# Designing a minibinder against DNA polymerase III subunit delta

A tryptophan and several leucines share a mostly helical patch of bacterial DNA polymerase III subunit delta with charges of both signs. The chemical problem for a binder is to cover the nonpolar surface while accommodating the charged groups beside it. All structures and outcomes here come from model predictions, and none from experiment.

Target sequence: MTKAPLVNLLETFESGYSIPPVVLSNEDVTIVINTLKKTHFIDLYAMRKEYIDGVFFFENETGTIKIEQTRAIIEQSSKKSSSGYDIFIIEGIDTLTLAAANSLLKLFEEVPSNILILLTSNSSRDSMIETLASRVVFISSNTYHIILDASIREKIDAYFDFGDTALLLSFLAKEKLEKTEYLTILIALKDRILSGDITKLTTIEKIESGIITLSSTNANPRWVVDEVVLGM

Starting 87-residue minibinder: GEEERLLQALNNFLEAFDVALEEMREAGGDDPEQDRAAERKMRAYLRYFERLIDRVERGGFPELLELARARYREAREEYEAALAARR

Predicted complex (target, then binder):
């Protein structure tokens, strides 16, 4: 049984692995913090007004993150944690200036294993500066995963369980699928990676690029999926 | 065991490759973006084939390796011929 990406995120972090920055909904950030810190806050507003050891919120009063805020983030990342790990919540990541985003690149490329960086956005992922977007992981709890046909799921499972890329390719070559089914396959592939090794950023980026291509262009859906699968 | 799995993977891959190449042949050449996408796809197939051959070599299966290399040469020749016919 494939574990949910959020559960895998928590287990991976608790095992001491470095986690790339993760974009989450406010609800999921609240869940992560409540789980790790054993608290019961109803939302981020309530949580932000309280002191929680090892939890740091970074936002401007106006909701814009400027270079001064990024300097504080970087400075805090170099300090030793009193609780053994720290959780950074960076709110409004979509509002970063280019200069602020560039200052975070090194931290985002090499996040310390004792720091979990959680990002929230006030708008869609398409508004994030591209150089940062390539260094973060997006985890969504929404219901994009429609129930896959059992035979499609079996082929995806065979790839991950046995490394059988060629079986999935052969199946895709023979089947006539709808564009939405191809999109669902890409989402399922991403979710399977996020349920395992969440640090495979290059692979996740290729899948996300394929999702964007299918969603925003008239590219041949099967050829897009072929390229993703062949590159994995 | 491992040799049998690699042979199965080779056969499955060749099925997919043949379908993909036929699709490239049937693409009309009226849409430059579609043509470029088809060529990009076929190059990705050939790169994966090279990785599959590397796995066979690392596994130490000389008869399968010779077969895989022969099939790779054929696949590459067919691709080059299909590419040339589009021009």
């Amino acid at each position: 049984m494939t574990k949910a990406p959020l559960v895998n995120l928590l287990e991976t972090f608790e095992s001491g692995y470095s986690i790339p920055p993760v974009v989450l909904s406010n609800e999921d950030v609240t869940i992560v913090i409540n789980t790790l810190k054993k608290t019961h806050f109803i939302d981020l507003y309530a949580m932000r007004k309280e002191y929680i050891d090892g939890v740091f919120f970074f936002e401007n009063e106006t909701g814009t993150i400027k270079i001064e805020q990024t300097r504080a983030i970087i400075e805090q990342s170099s300090k030793k944690s009193s609780s053994g790990y720290d959780i950074f919540i960076i709110e409004g990541i979509d509002t970063l200036t280019l200069a602020a985003a560039n200052s975070l690149l090194k931290l985002f490329e090499e996040v310390p294993s004792n720091i979990l960086i959680l990002l929230t956005s006030n708008s869609s992922r398409d508004s994030m500066i591209e150089t940062l977007a390539s260094r973060v992981v997006f985890i969504s709890s929404n219901t994009y995963h429609i129930i896959l046909d059992a035979s499609i799921r079996e082929k995806i499972d065979a790839y991950f369980d046995f490394g059988d890329t060629a079986l999935l390719l052969s199946f895709l070559a023979k089947e006539k699928l709808e564009k939405t089914e191809y999109l669902t396959i890409l989402i399922a592939l991403k979710d399977r990676i996020l349920s395992g090794d969440i640090t495979k950023l290059t692979t996740i980026e290729k899948i996300e690029s394929g999702i964007i291509t299918l969603s925003s262009t008239n590219a041949n859906p099967r050829w897009v999926v072929d390229e993703v699968v062949l590159g994995m | 065991g491992e040799e049998e799995r690699l042979l199965q993977a080779l056969n499955n891959f060749l099925e997919a490759f043949d379908v993909a190449l036929e699709e490239m042949r049937e693409a009309g050449g009226d849409d430059p973006e579609q043509d470029r996408a088809a060529e990009r796809k076929m190059r990705a197939y050939l790169r994966y084939f090279e990785r599959l051959i590397d796995r066979v070599e690392r596994g130490g299966f000389p008869e399968l390796l010779e077969l895989a290399r022969a099939r790779y040469r054929e696949a590459r020749e067919e691709y080059e011929a299909a590419l040339a016919a589009r021009r």

Residues numbered above 160 belong to the target, and those up to 87 to the binder. Initially, binder helix 1 runs along target A166 to K174 and reaches R222, while helix 2 faces W223, D226, E227 and L230. Each step is compared with the parent, the best design up to that point.

## Step 1: N12H+A20S+A38Q

What comes of three larger polar side chains? The result is a predicted gain, and this becomes the parent. H12 lies against target A166, L167 and S170, as asparagine did, and Q38 keeps alanine's contact with W223. S20 newly brushes R222 and D226. Elsewhere, binder K41 pairs with D226 as Y45 lets go of it, and R55 hydrogen-bonds to the G163 backbone. No single substitution can be credited.

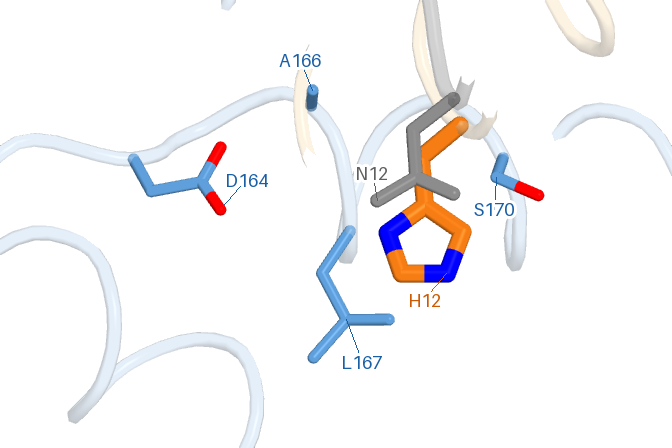
N12H beside target A166, L167 and S170, with the old side chain gray, the new one orange and target residues blue. Dashes in these pictures mark polar contacts in a single prediction; a bond that most other predictions lack is treated as absent in the text.

## Step 2: F13Y+V19D+R55V

How does the binder take a hydroxyl, an acid and a shorter side chain at 55? The predicted loss is large, and the model cannot place the binder reliably. In the parent, F13 grazes target A166, V19 rests against A173 and R55 bonds to the G163 backbone. Aspartate plausibly suits the nonpolar A173 poorly, and valine cannot make arginine's hydrogen bond, but the cause remains uncertain.

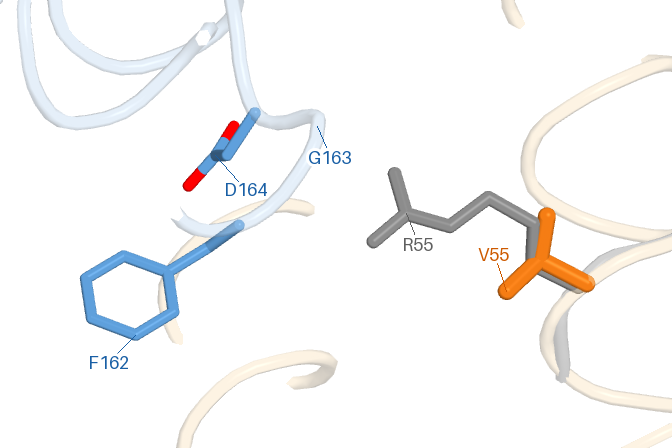
R55V, laid onto the parent's pose, near target F162, G163 and D164.

## Step 3: F13Y+A16G+Y45K

What if F13Y comes with a glycine and a lysine instead? This is a far poorer predicted binder, again without a trustworthy arrangement. The parent's A16 and Y45 touch target L169 and L230, respectively. Glycine removes a methyl group and tends to loosen helices, while lysine puts a charge near leucine. Either could hurt, as could the recurring F13Y.

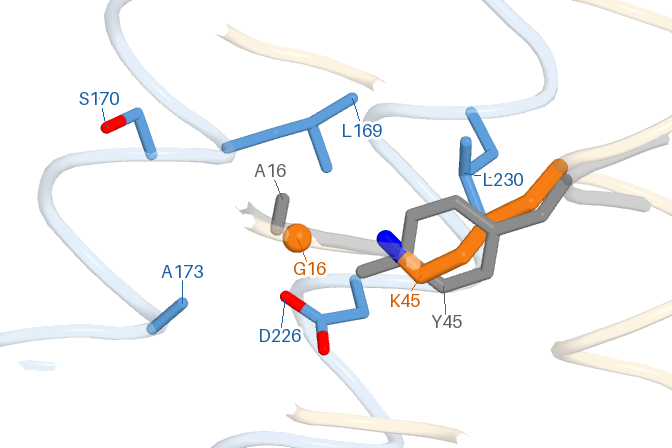
Y45K and A16G, laid onto the parent's pose, with target L169, D226 and L230.

## Step 4: E15T+R40K+R55L

What follows from shortening three charged side chains? The combination is predicted to impair binding greatly. T15 still touches target K174 but loses glutamate's salt bridge to it and the hydrogen bond to S170. L55 gives up the G163 backbone. K40 preserves the salt bridge with E227, and binder Y45 regains its bond to D226, so the lost links at 15 and 55 are the likelier costs.

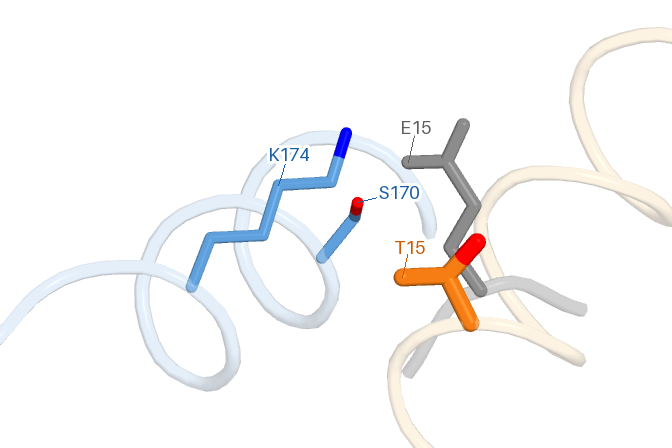
E15T with target S170 and K174.

## Step 5: A16R+S20D+R40A

Where does redistributing charge lead? It is computed to be unfavorable. D20 forms a salt bridge with target R222 but sits near the like-charged D226. R16 trades alanine's L169 contact for S170 and brings positive charge close to R222, while A40 cannot pair with E227. Binder H12 loses its contacts as E33 reaches T217 and N218, suggesting that the binder shifts.

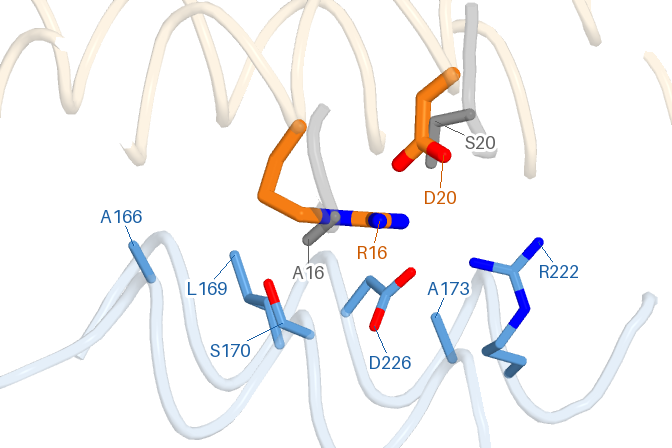
A16R and S20D near target L169, S170, R222 and D226.

## Step 6: Q38F+Y45L

What happens with more hydrophobic residues in helix 2? The pair gives a predicted loss. F38 still meets target W223 and L45 still meets L230, although binder R51 loses its hydrogen bond to the L230 backbone. The contacts explain little here; leucine may fill the space less well than tyrosine.

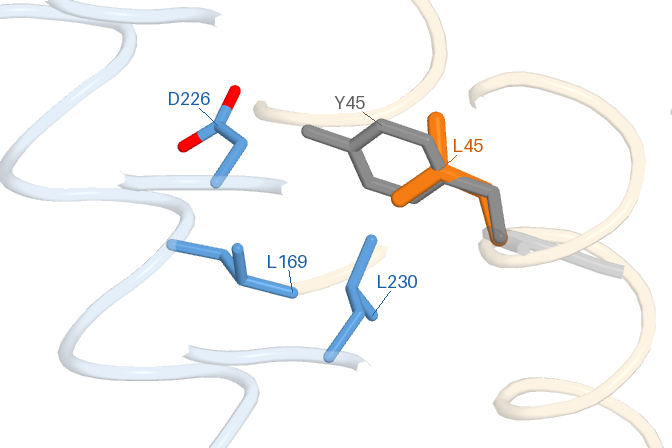
Y45L with target L169, D226 and L230.

## Step 7: F13L+K41V

How do two aliphatic replacements fare? They are predicted to improve binding and are carried forward. L13 only skims target A166, like phenylalanine before it. V41 keeps the W223 contact and sheds both lysine's salt bridge with D226 and its closeness to the positive R222. Binder S20 now hydrogen-bonds to R222, and Y45 bonds to D226 and reaches L169, though R55 releases G163. Removing the lysine may let its neighbors settle, but K41V is not tested alone.

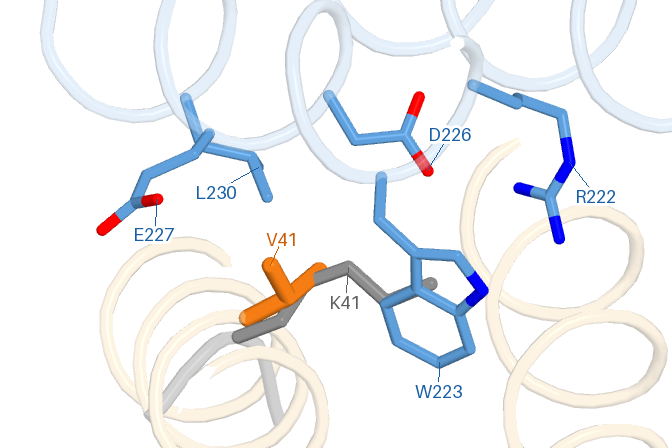
K41V among target R222, W223, D226 and E227.

## Step 8: E15Q+E23Q+Y45H

What is the effect of two amides and a smaller ring? The variant is a poorer predicted binder. Q15 hydrogen-bonds to target S170 and K174, and Q23 to R222, but both salt bridges disappear, along with the hydrogen bond from 23 to W223. H45 stays against D226 and L230 while losing tyrosine's D226 hydrogen bond and L169 contact. Both charge and reach may matter.

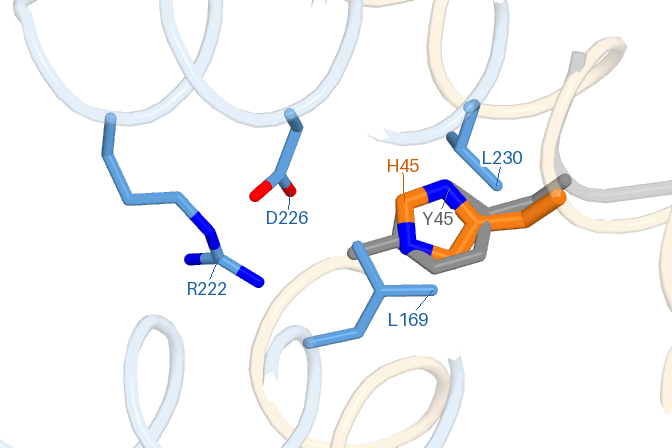
Y45H with target L169, D226 and L230.

## Step 9: A9R+L13N+E23P

How does helix 1 respond to arginine, asparagine and proline? A large predicted loss follows. R9 reaches target D164 and the G163 backbone, while N13 remains marginal at A166. Binder H12 gains a bond to D164 but leaves S170. P23 abandons glutamate's links to R222 and W223 and may distort the helix, which probably outweighs the new contacts.

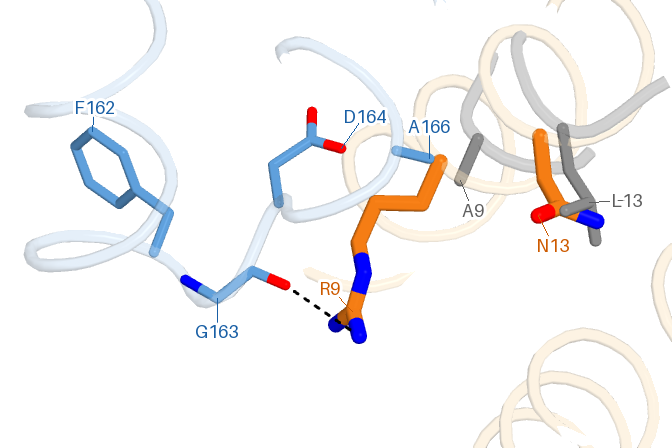
A9R and L13N near target G163, D164 and A166.

## Step 10: A16W+S20V+Q34V

What does nonpolar character at these positions do? It is computed to be strongly unfavorable. W16 contacts target A173, R222 and D226 instead of L169, while binder V19 loses A173 and Y45 loses L169, suggesting that the indole crowds its neighbors. V20 cannot keep serine's hydrogen bond to R222. Position 34 merely exchanges a faint touch of N220 for one of W223.

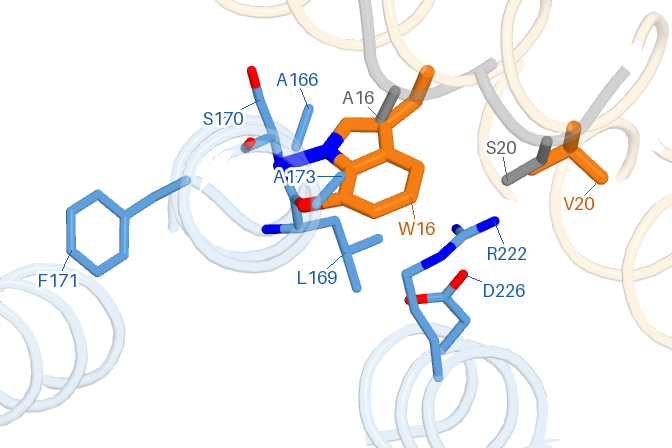
A16W and S20V near target L169, A173, R222 and D226.

## Step 11: Q34K+R40K

What difference do two lysines make? Predicted binding is about the same, and the parent stays. K34 remains peripheral, brushing target N218 instead of N220, and K40 maintains the salt bridge with E227. Either base seems to serve at 40, so R40K is an unlikely explanation for step 4.

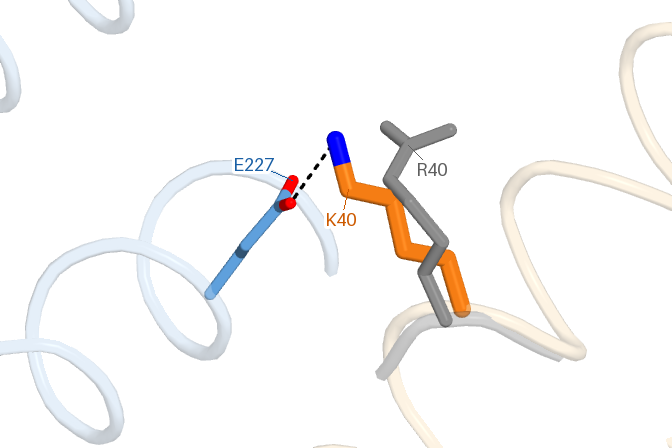
R40K with target E227.

## Step 12: A37F+Q38E+V56I

What do a new ring, an acid and a larger aliphatic residue bring? Together they make a better predicted binder, which becomes the parent. Where A37 had no lasting contact, F37 lies against target W223 and V224, nonpolar surfaces suited to a phenyl ring. E38 touches W223 as glutamine did, and position 56 stays off the target. The ring is a plausible contributor, though it is not isolated.

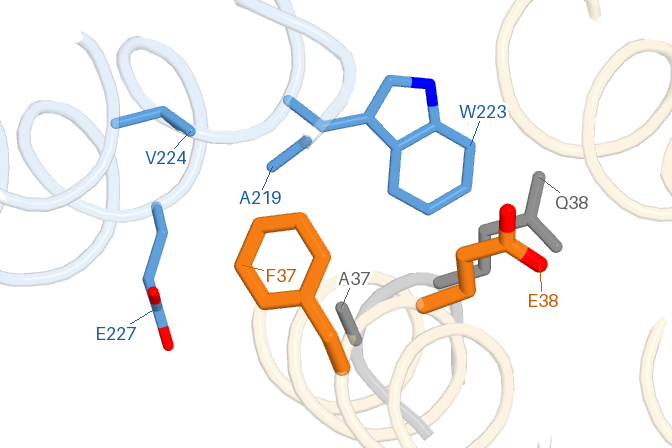
A37F and Q38E near target A219, W223 and V224.

## Step 13: L7R+N11I+E38Q

What if glutamine returns at 38 alongside two helix 1 substitutions? The prediction is essentially unchanged, so the parent is kept. Positions 7 and 11 make no persistent target contact before or after. Q38 still rests against target W223, suggesting that this contact needs no charge.

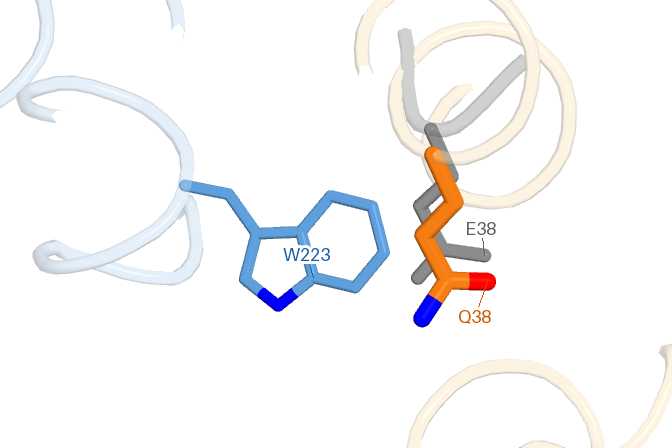
E38Q with target W223.

## Step 14: E23K+E38D

What results from reversing one charge and shortening another? The pair is predicted to impair binding severely. E23 hydrogen-bonds to target N220 and W223 and pairs with R222, whereas K23 only grazes the latter two. D38 adds a hydrogen bond to W223, and binder V41 loses E227. Replacing an acid with a base beside R222 is the likelier problem.

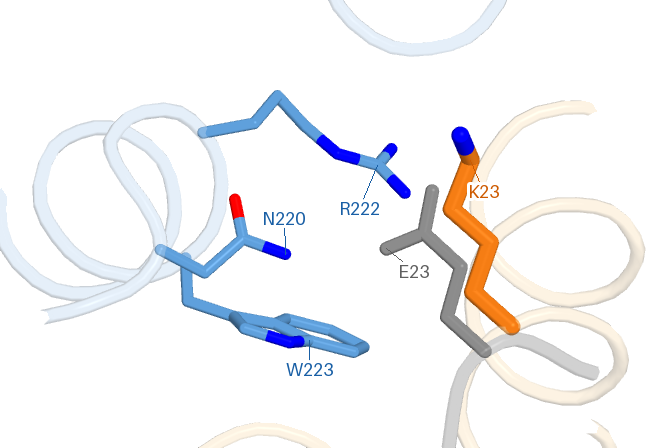
E23K with target N220, R222 and W223.

## Step 15: E38Q+A70S+E80D

How does E38Q fare with two helix 3 substitutions? The set is computed to be about neutral and is not adopted. Positions 70 and 80 stay away from the target. Q38 retains target W223, and although binder S20 and M42 slip off that ring, no cost is apparent.

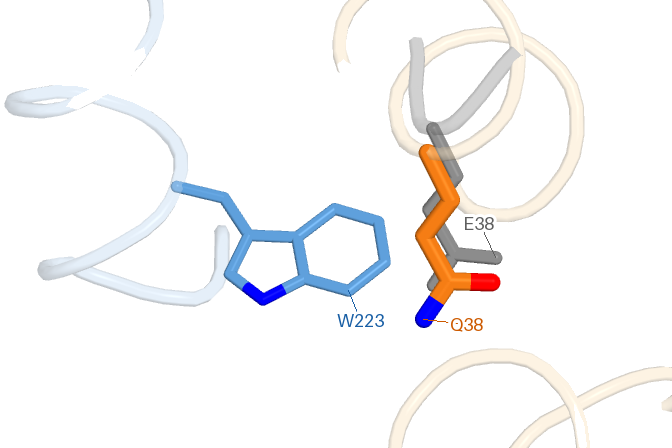
E38Q beside target W223.

## Step 16: E15T+S20E+E23Q

What happens when position 20 takes an acid and 15 and 23 lose theirs? The outcome is a predicted loss. E20 pairs with target R222 and bonds to W223 but, like D20 earlier, approaches the negative D226. Q23 keeps just a hydrogen bond to R222, and T15 again forfeits the S170 bond and K174 salt bridge. The relocated acid apparently fails to compensate.

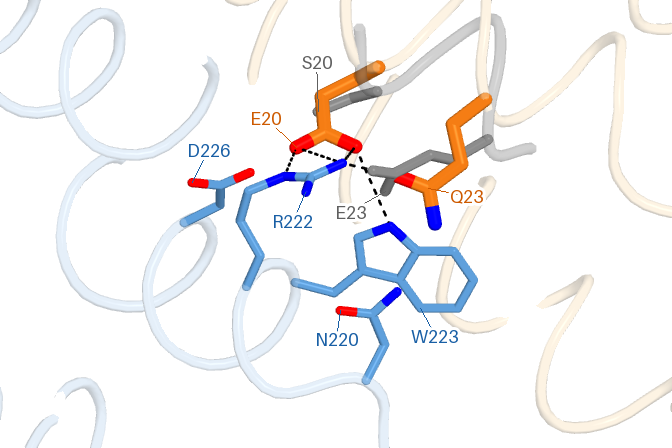
S20E and E23Q with target N220, R222, W223 and D226.

## Step 17: A9D+E38Q

What does an aspartate at 9 do alongside E38Q? Predicted binding hardly moves, and the parent stands. A9 skims target A166, whereas D9 lies near the like-charged D164, perhaps tolerated because this is the interface's edge. Q38 again keeps the W223 contact.

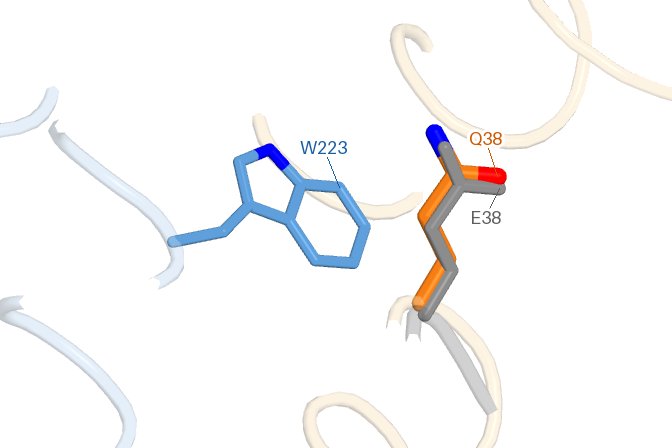
E38Q next to target W223.

## The best design and what this target wants

The step 12 design is the best overall, a far better predicted binder than the start, with a confidently modelled interface. It carries N12H+F13L+A20S+A37F+A38E+K41V+V56I.

Final sequence: GEEERLLQALNHLLEAFDVSLEEMREAGGDDPEQDRFEERVMRAYLRYFERLIDRIERGGFPELLELARARYREAREEYEAALAARR

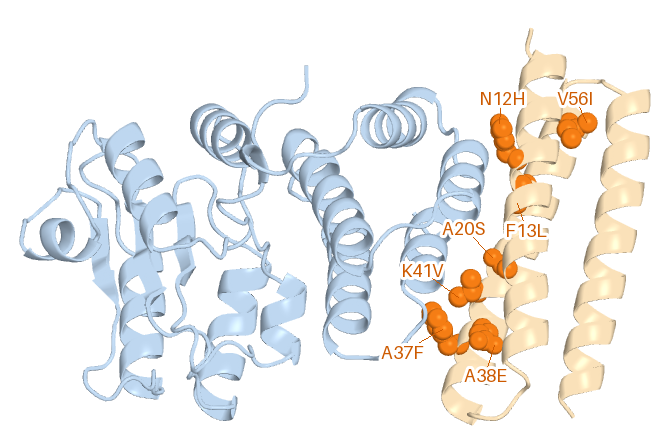
The final complex, with the target pale blue, the binder pale orange and side chains that differ from the start as orange spheres.

Because substitutions come in groups, preferences at single positions are inferences. On binder helix 1, the predictions favor glutamates at 15 and 23 facing target K174 and R222. They favor compact residues between these: alanine at 16 against L169, valine at 19 against A173 and serine at 20 bonding to R222. H12 covers A166, L167 and S170.

On helix 2, they favor surrounding target W223 with nonpolar F37, V41 and M42, plus glutamate or glutamine at 38. A base at 40 pairs with E227, A44 and Y48 cover L230, and tyrosine at 45 spans L169 and L230 while bonding to D226.

The predictions argue against glycine or bulk at 16, an acid at 19 or 20, removing the negative charge at 15 or 23, and trading Y45 for lysine, leucine or histidine.